# Substitutions in a nanobody against a PepSY domain-containing protein

The target was a PepSY domain-containing protein from Mesorhizobium sp. YM1C-6-2.

Target sequence: MTANPAPAQNFCAARAEMVKSLADKFKENPTAVGQIDGSAVIEVFVSEKGSWTILATDTNGQSCVVSAGEGFEFNVAALGEGA

Starting nanobody, numbered sequentially along the chain: QVQLQESGGGLVQAGGSLRLSCAASGSTSSNEATGWYRQAPGKQRELLASILHIGLTKYADSVKDRFTISRDNAKNTVYLQINSLKPEDTAVYYCNSQLLSIGGDGPSYWGQGTQVTVSS

The two are predicted to dock like this:
């Protein structure tokens, strides 16, 4: 590994560690999951305020933040089904 | 294109504090991780702290008791509060902003750096 990691690499860790951080710091909890062609799992985490984070977790269990933002909304047709 | 401008460096006595600023302009995005680095003469550049726009932070063990990274999203500015400064903290401090990606290898941008000099 390089001696000088890029800033985004600091947001890769074991999945459990990342999940705890999102829940503790931002009240973001897992809301949706998808697979990438057998190589990784994508998970969407959302807070009641609408902040959101997407993690990609590889086959070794390392999760990296792929994207994050605010203003998350469900599709209207999906509302009312519950988490 | 994103431009980063560091400020807030200067000469300070040991035990003092400074707040460094990294202001972003141009084609900015909220989908970035921003890090503060430093490089002393003859040393490798080292990552000190990182922050996401949602406020999640990570620190190098060597500085986590004295340095605090924060951000003001309305100003597109990331701060590094550096406390209890020691002569060995003397370095050029740089910010870097990296676009998030699945592989963790998105493009990044460096600022020009700001000098911090700590006298005894």
């Amino acid at each position: 590994m390089t001696a000088n990691p890029a800033p985004a690499q600091n947001f890769c860790a074991a999945r459990a560690e990342m999940v705890k951080s999102l829940a503790d710091k931002f009240k973001e909890n897992p809301t949706a999951v998808g697979q990438i062609d057998g190589s990784a799992v994508i998970e969407v985490f959302v807070s009641e305020k609408g902040s959101w984070t997407i993690l990609a977790t590889d086959t070794n269990g390392q999760s990296c933040v792929v994207s994050a933002g605010e203003g998350f909304e469900f599709n209207v047709a999906a509302l009312g089904e519950g988490a | 294109q994103v431009q980063l401008q560091e400020s807030g460096g200067g000469l300070v006595q040991a035990g003092g504090s400074l707040r460094l600023s990294c202001a972003a302009s141009g084609s900015t995005s909220s989908n970035e991780a921003t890090g503060w680095y430093r490089q002393a003469p003859g040393k490798q550049r080292e990552l000190l702290a990182s922050i996401l726009h949602i406020g999640l932070t990570k620190y190098a063990d060597s500085v986590k008791d004295r340095f605090t990274i924060s951000r003001d999203n309305a100003k597109n500015t990331v701060y590094l509060q550096i406390n209890s400064l020691k002569p060995e903290d003397t370095a050029v401090y740089y910010c870097n902003s990296q676009l998030l990606s699945i592989g963790g290898d998105g493009p990044s941008y460096w600022g020009q750096g700001t000098q911090v000099t700590v006298s005894s």

All structures here were computed rather than measured, so read every effect on binding as a prediction.

## T34I, L52V and L56I

In the starting binder, T34 in CDR1 grazed target P7. In CDR2, L52 lay against target F11 and V65, and L56 against target F11 and F26. Together, the substitutions were predicted to disfavor complex formation, and the starting design remained the current lead. No reliable pose emerged, so the cause could not be traced.

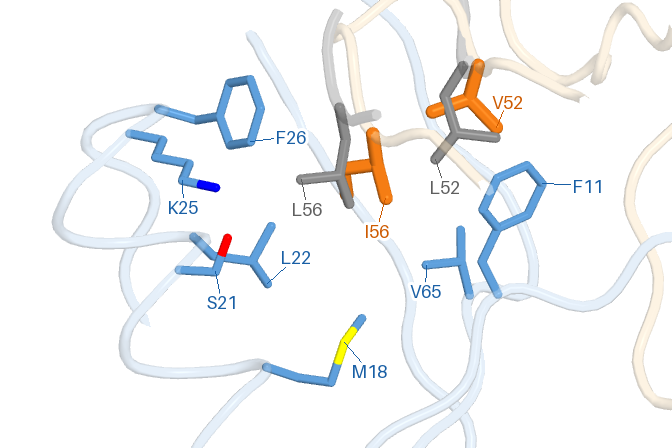
L56I and L52V near target F11, F26 and V65, with old side chains gray, new ones orange and target residues blue. Here and below, any dashes link polar atoms that lie close in one sampled model; the text goes by what most predictions agree on, which may be fewer bonds.

## K58M

K58 in CDR2 rested on target N10 and F11. In the model, K58M made the binder stickier toward the target, and this design became the current lead. M58 kept the F11 contact while the pose shifted. Binder Y37 left target P7 and hydrogen-bonded to target N10 and the Q9 backbone, and the backbone of binder A33 also bonded to N10. An uncharged, greasy side chain probably suited the F11 ring better than lysine.

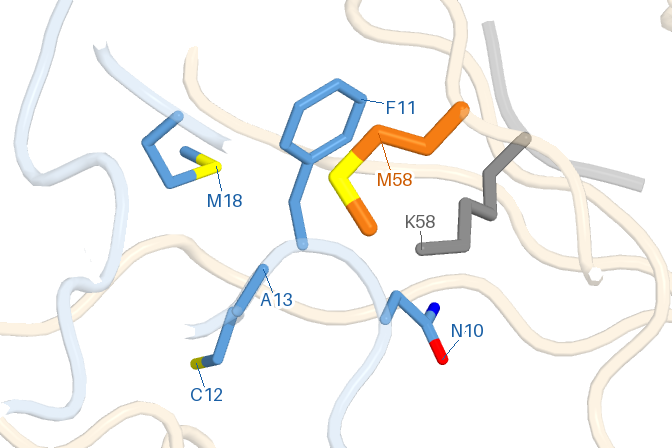
K58M with target N10, F11 and M18.

## I102L

I102 in CDR3 sat against the target's strand residues I36 and A56. The variant's predicted affinity came out behind the current lead's. L102 touched target I36, I42 and V66, but binder L47, N96 and Q98 each lost an interaction with target N10. Those distant losses may have outweighed the local packing.

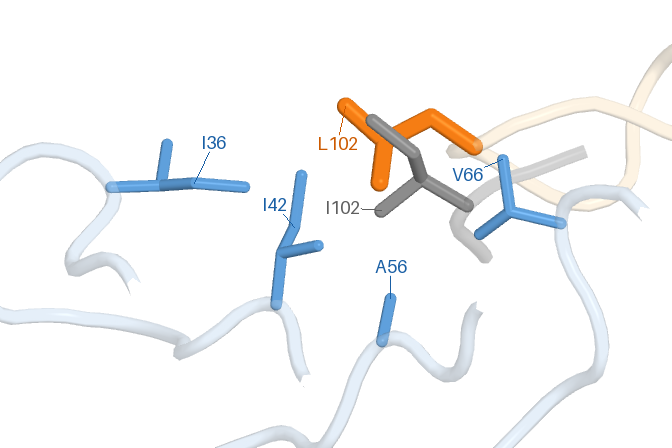
I102L with target I36, I42, A56 and V66.

## G35V, S50N and L100G

Binder G35 brushed target N10, S50 hydrogen-bonded to the N10 backbone and touched target F11, and L100 covered target V65 and V66. The combination appeared severely detrimental to modelled binding. No dependable pose was found. Crowding around N10 and loss of the leucine's hydrophobic surface were both plausible causes.

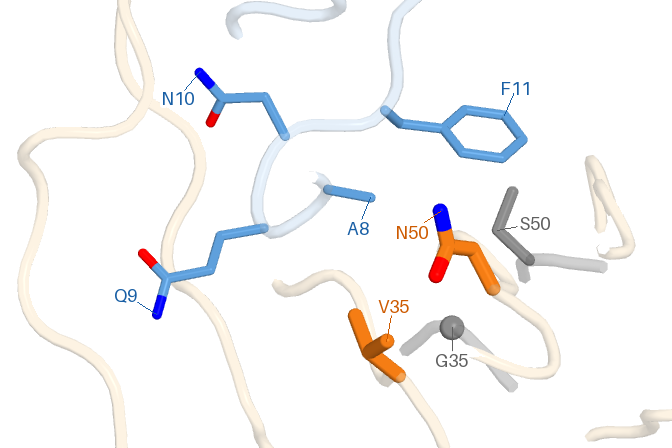
S50N and G35V with target A8, Q9, N10 and F11.

## G35N, L56F and L100Q

Binder G35 lay at the edge of target N10, L56 met target F11, K25 and F26, and L100 met target V65 and V66. I'd call this design a predicted loser for binding the target. The pose moved, N35 found no lasting partner, and F56 reached target S21 and L22. Q100 abandoned the valines for target N10 and F11, while binder A33 and Y37 lost their hydrogen bonds to the target's Q9–N10 loop. A polar residue at 100 may have failed to anchor CDR3, though it was not tested alone.

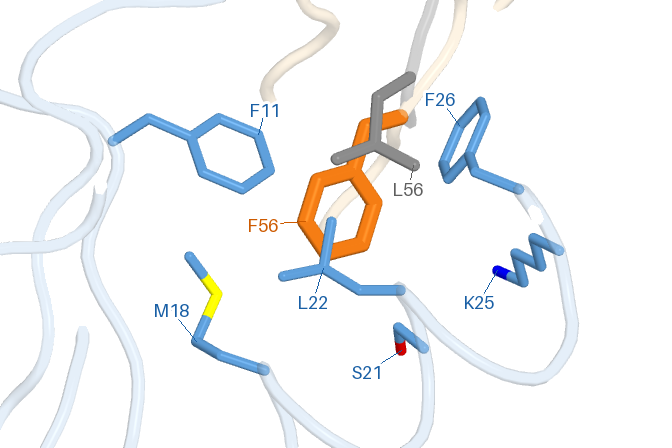
L56F with target F11, S21, L22, K25 and F26.

## T34V, G55Y and L100F

Binder T34 and G55 made only glancing contact with target N10 and F26, respectively, while L100 rested on target V65 and V66. These substitutions were predicted to strongly disfavor complex formation. The complex could not be modelled with confidence. The added aromatic rings may have been too bulky.

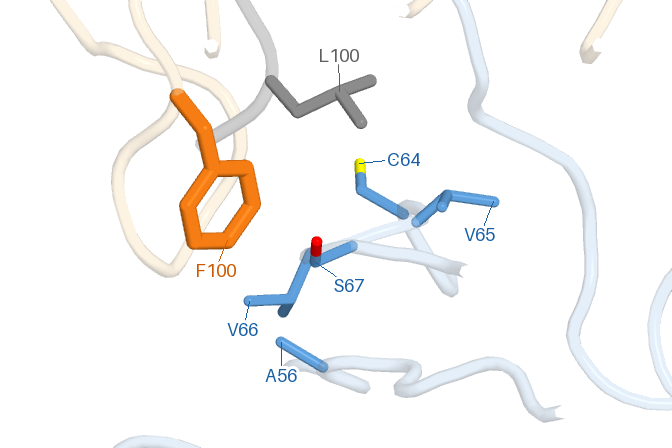
L100F with target A56, V65, V66 and S67.

## Q98K

Q98 in CDR3 nestled against target A8 and N10 and hydrogen-bonded to the backbone of both. Q98K left the binder less sticky toward the target in the prediction. K98 lay along target A8, Q9 and N10 without those bonds, and binder A33 and Y37 lost theirs to N10. Glutamine's amide can both donate and accept hydrogen bonds, whereas lysine only donates, which probably made it a poorer match for this exposed backbone.

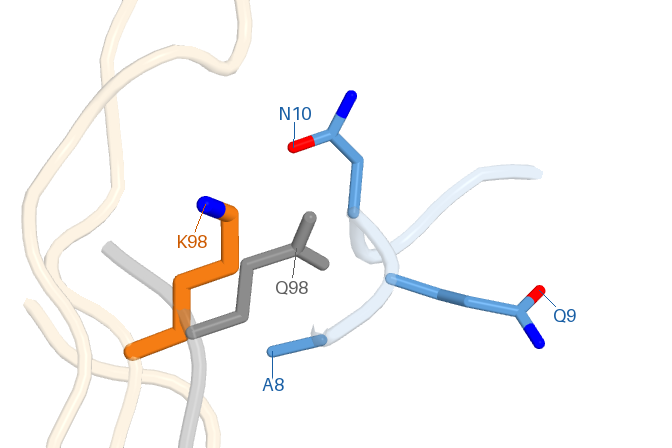
Q98K with target A8, Q9 and N10.

## G35Y, S50K and L100M

Binder G35 skimmed target N10, S50 bonded to the N10 backbone beside target F11, and L100 contacted target V65 and V66. Set against the current lead, the variant's computed affinity came out far behind. It had no trustworthy pose. Tyrosine and lysine may have filled space that N10 needed, but the substitutions could not be separated.

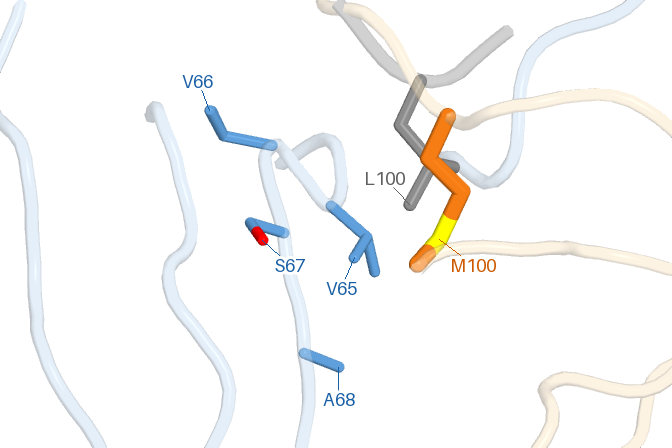
L100M with target V65, V66, S67 and A68.

## L52I, L56W, I102L and G103F

In CDR2, L52 touched target F11 and V65, and L56 touched target F11, K25 and F26. In CDR3, I102 met target I36 and A56, while G103 only skirted target Q9, Q62 and C64. The set appeared beneficial to predicted binding, and all four substitutions entered the current lead.

I52 kept the same partners. W56 spread across target F11, V65 and the helix residues M18, S21, L22 and F26. L102 added target I42 and V66, and F103 touched target A40 while its backbone bonded to target Q9. Tryptophan's broad ring filling a hydrophobic patch was an attractive explanation, but no design isolated it. I102L had been unfavorable alone, so it either behaved differently here or was carried by the others.

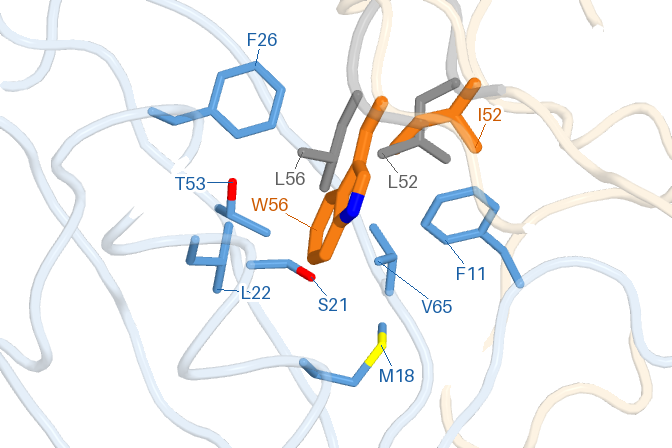
L56W and L52I with target F11, M18, S21, L22, F26 and V65.

## I54N, T57S and Q98R

Binder I54 leaned on target F26 and A68, T57 lightly touched target F11 and K25, and Q98 bonded to the backbone of target A8 and N10. On the predictions, I'd call this trio a loser for binding the target. N54 kept only faint contact, although the S57 backbone bonded to K25. R98 held the N10 bond but not the A8 bond, and binder Y37 again let go of N10. As with lysine, a long cation at 98 may have disturbed the loop's hydrogen bonds.

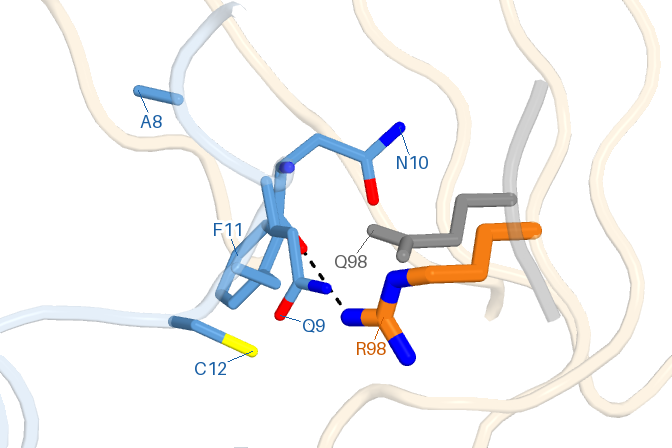
Q98R with target A8, Q9, N10 and F11.

## S50I

S50 in CDR2 touched target N10 and F11 and hydrogen-bonded to the N10 backbone. S50I was predicted to disfavor complex formation. I50 retained only F11, while binder Y37 lost its bond to N10 and binder Q98 its bond to target A8. Serine's small size and hydroxyl both seemed useful here, and isoleucine offered neither.

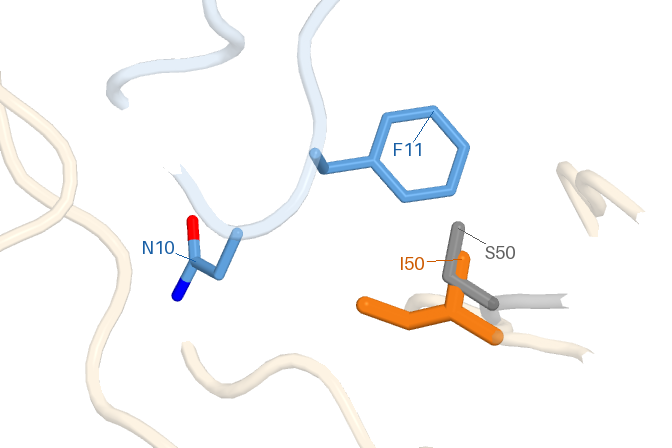
S50I with target N10 and F11.

## N31D, S50N, G55N and S97Y

Binder S50 held the target's N10 backbone. The other contacts were marginal: binder N31 with target V66 and S67, G55 with target F26, and S97 with target N10. The substitutions rendered the modelled binder much less sticky toward the target. No convincing pose remained to explain why, although the result fit a preference for serine at 50.

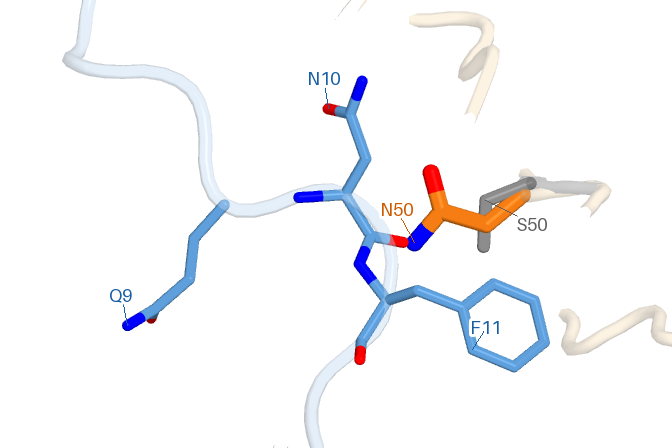
S50N, with the variant laid onto the earlier design's pose, beside target Q9, N10 and F11.

## I52V

I52 in CDR2 bridged target F11 and V65. The predicted affinity of the I52V variant came out far behind the current lead's, and its pose was uncertain. Valine is only one carbon smaller, but it may have been too short to fill a space that leucine and isoleucine both spanned. The first design had also carried valine here, which might have contributed to its setback.

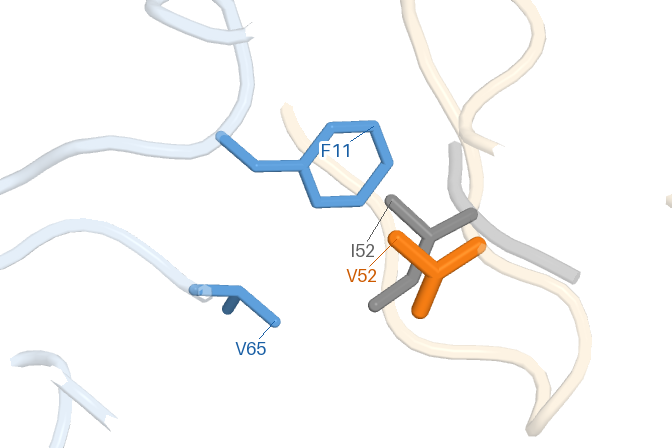
I52V with target F11 and V65.

## F103G

F103 in CDR3 rested on target A40, and its backbone bonded to target Q9. Returning it to glycine appeared inconsequential for computed binding, and the current lead kept F103. G103 merely brushed target C64, while binder Q98 regained contact with target N10. The ring therefore probably contributed little to the earlier four-substitution gain.

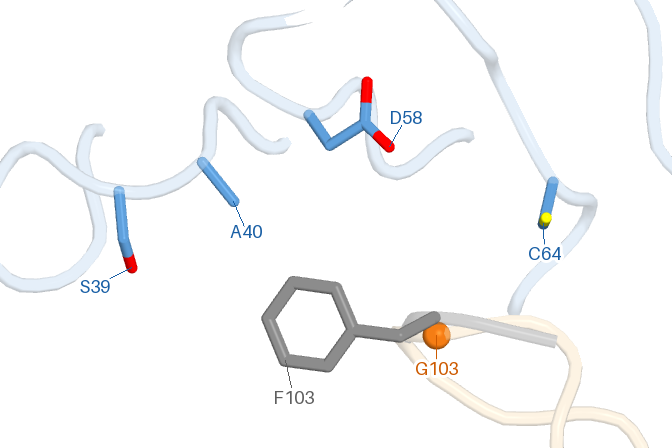
F103G with target S39, A40, D58 and C64.

## T28I

T28 in CDR1 had no persistent contact with the target. I'd call T28I a predicted winner for binding, and it joined the current lead. I28 made no steady contact either. Elsewhere, binder W56 gained a hydrogen bond to target S21, binder Q98 touched target N10, and binder F103 reached target D58. Any effect was presumably indirect, and the contacts did not reveal how it arose.

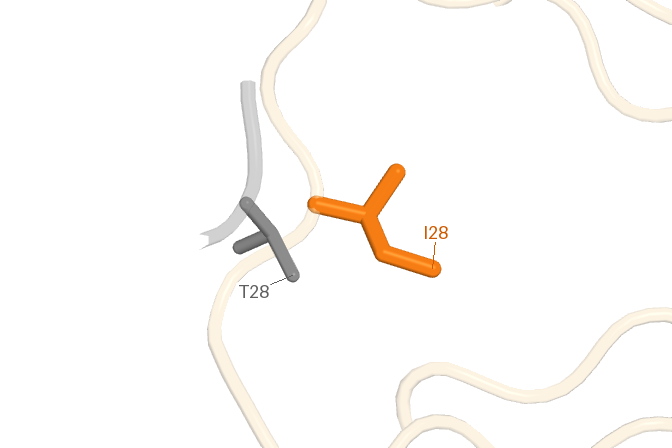
T28I, with no target residue close enough to be drawn.

## L102D

L102 in CDR3 lay on target I36, A56 and V66. L102D was expected to strongly disfavor complex formation. D102 hardly reached A56 and V66, and binder A33 and Y37 lost interactions with the target's A8–N10 loop. Burying a carboxylate is costly, and this nonpolar patch probably offered nothing to compensate.

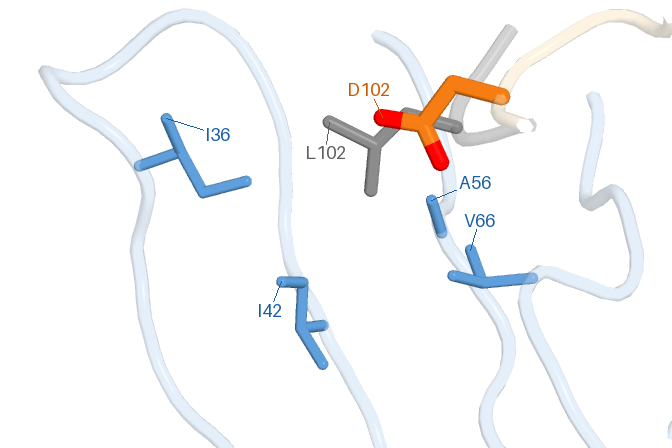
L102D with target I36, I42, A56 and V66.

## S50I, W56F and D105E

Binder S50 bonded to the target's N10 backbone, W56 covered target F11, V65 and the helix while bonding to target S21, and D105 had no regular partner. In the model, these substitutions made the binder far less sticky toward the target. No credible pose was obtained. S50I had already been unfavorable alone, and phenylalanine's smaller ring, which lacks tryptophan's NH, may have added to the cost.

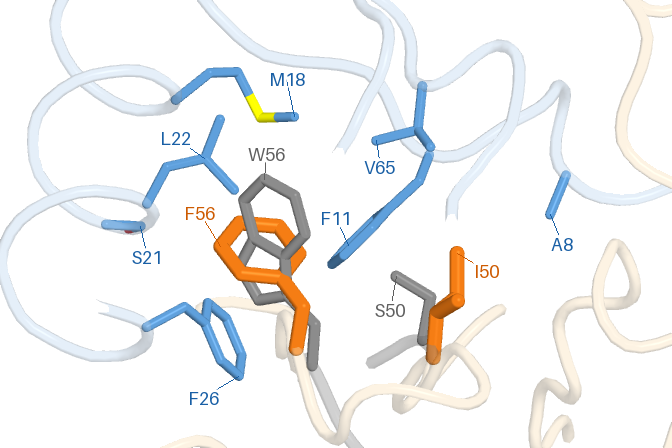
W56F and S50I with target F11, M18, S21, L22, F26 and V65.

## N31R, I54T and M58L

Binder N31 grazed target S67, I54 touched target F26 and A68, and M58 sat on target F11 and M18. This variant's predicted affinity came out ahead, making it the current lead. R31 remained peripheral, T54 kept A68, and L58 kept both of methionine's partners. Binder W56 extended to target T53 and L55, and binder A33 regained F11, although binder I52 lost target V65. Better seating of W56 may have helped, but no single substitution could be credited.

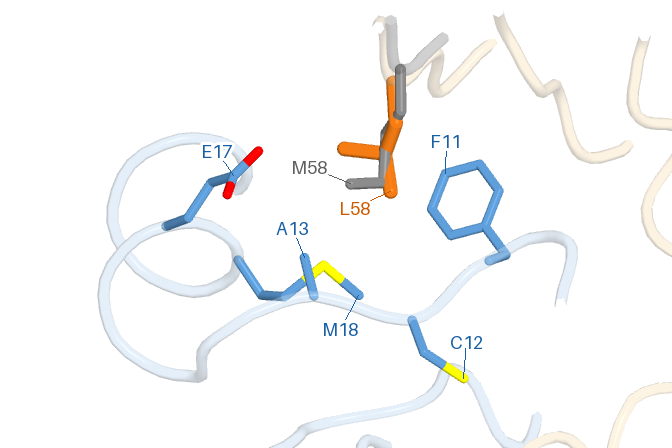
M58L with target F11, A13, E17 and M18.

## What the predictions favored against this target

That last design was the best overall, with a confidently modelled interface and predicted binding far better than the start's. It carried T28I, N31R, L52I, I54T, L56W, K58L, I102L and G103F.

Final sequence: QVQLQESGGGLVQAGGSLRLSCAASGSISSREATGWYRQAPGKQRELLASIIHTGWTLYADSVKDRFTISRDNAKNTVYLQINSLKPEDTAVYYCNSQLLSLFGDGPSYWGQGTQVTVSS

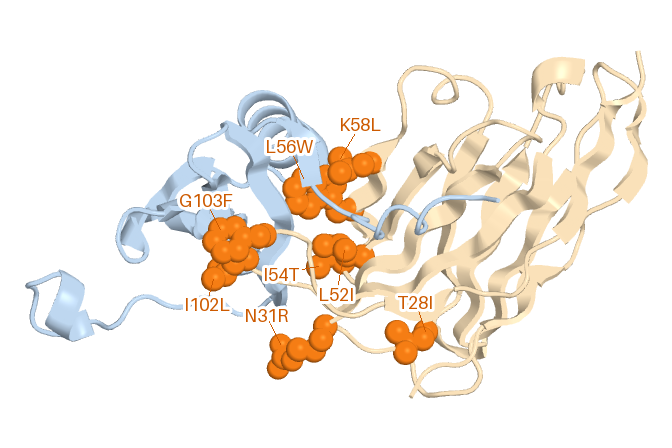
The whole final complex, with the target pale blue, the binder pale orange and side chains that differ from the start shown as orange spheres.

The predictions favored a hydrogen-bond network around the target's A8–N10 loop, supplied by binder Y37, S50, N96, Q98 and the A33 backbone. Position 50 did best as a small serine and 98 as a neutral glutamine. Many unfavorable designs loosened this network, even from a distance.

Beside it, target F11 and the neighboring helix favored hydrophobic partners: isoleucine or leucine at binder 52, a broad tryptophan at 56, and methionine or leucine at 58. The target's strand residues I36, I42, A56, V65 and V66 were covered by binder L100 and L102, while the ring at binder 103 seemed dispensable.

The predictions argued against shortening binder 52 to valine, enlarging 50, or placing a positive charge at 98 or a negative one at 102. Replacing binder G35 or L100 also always accompanied poorer predicted binding, though only in combinations, so that warning was less certain.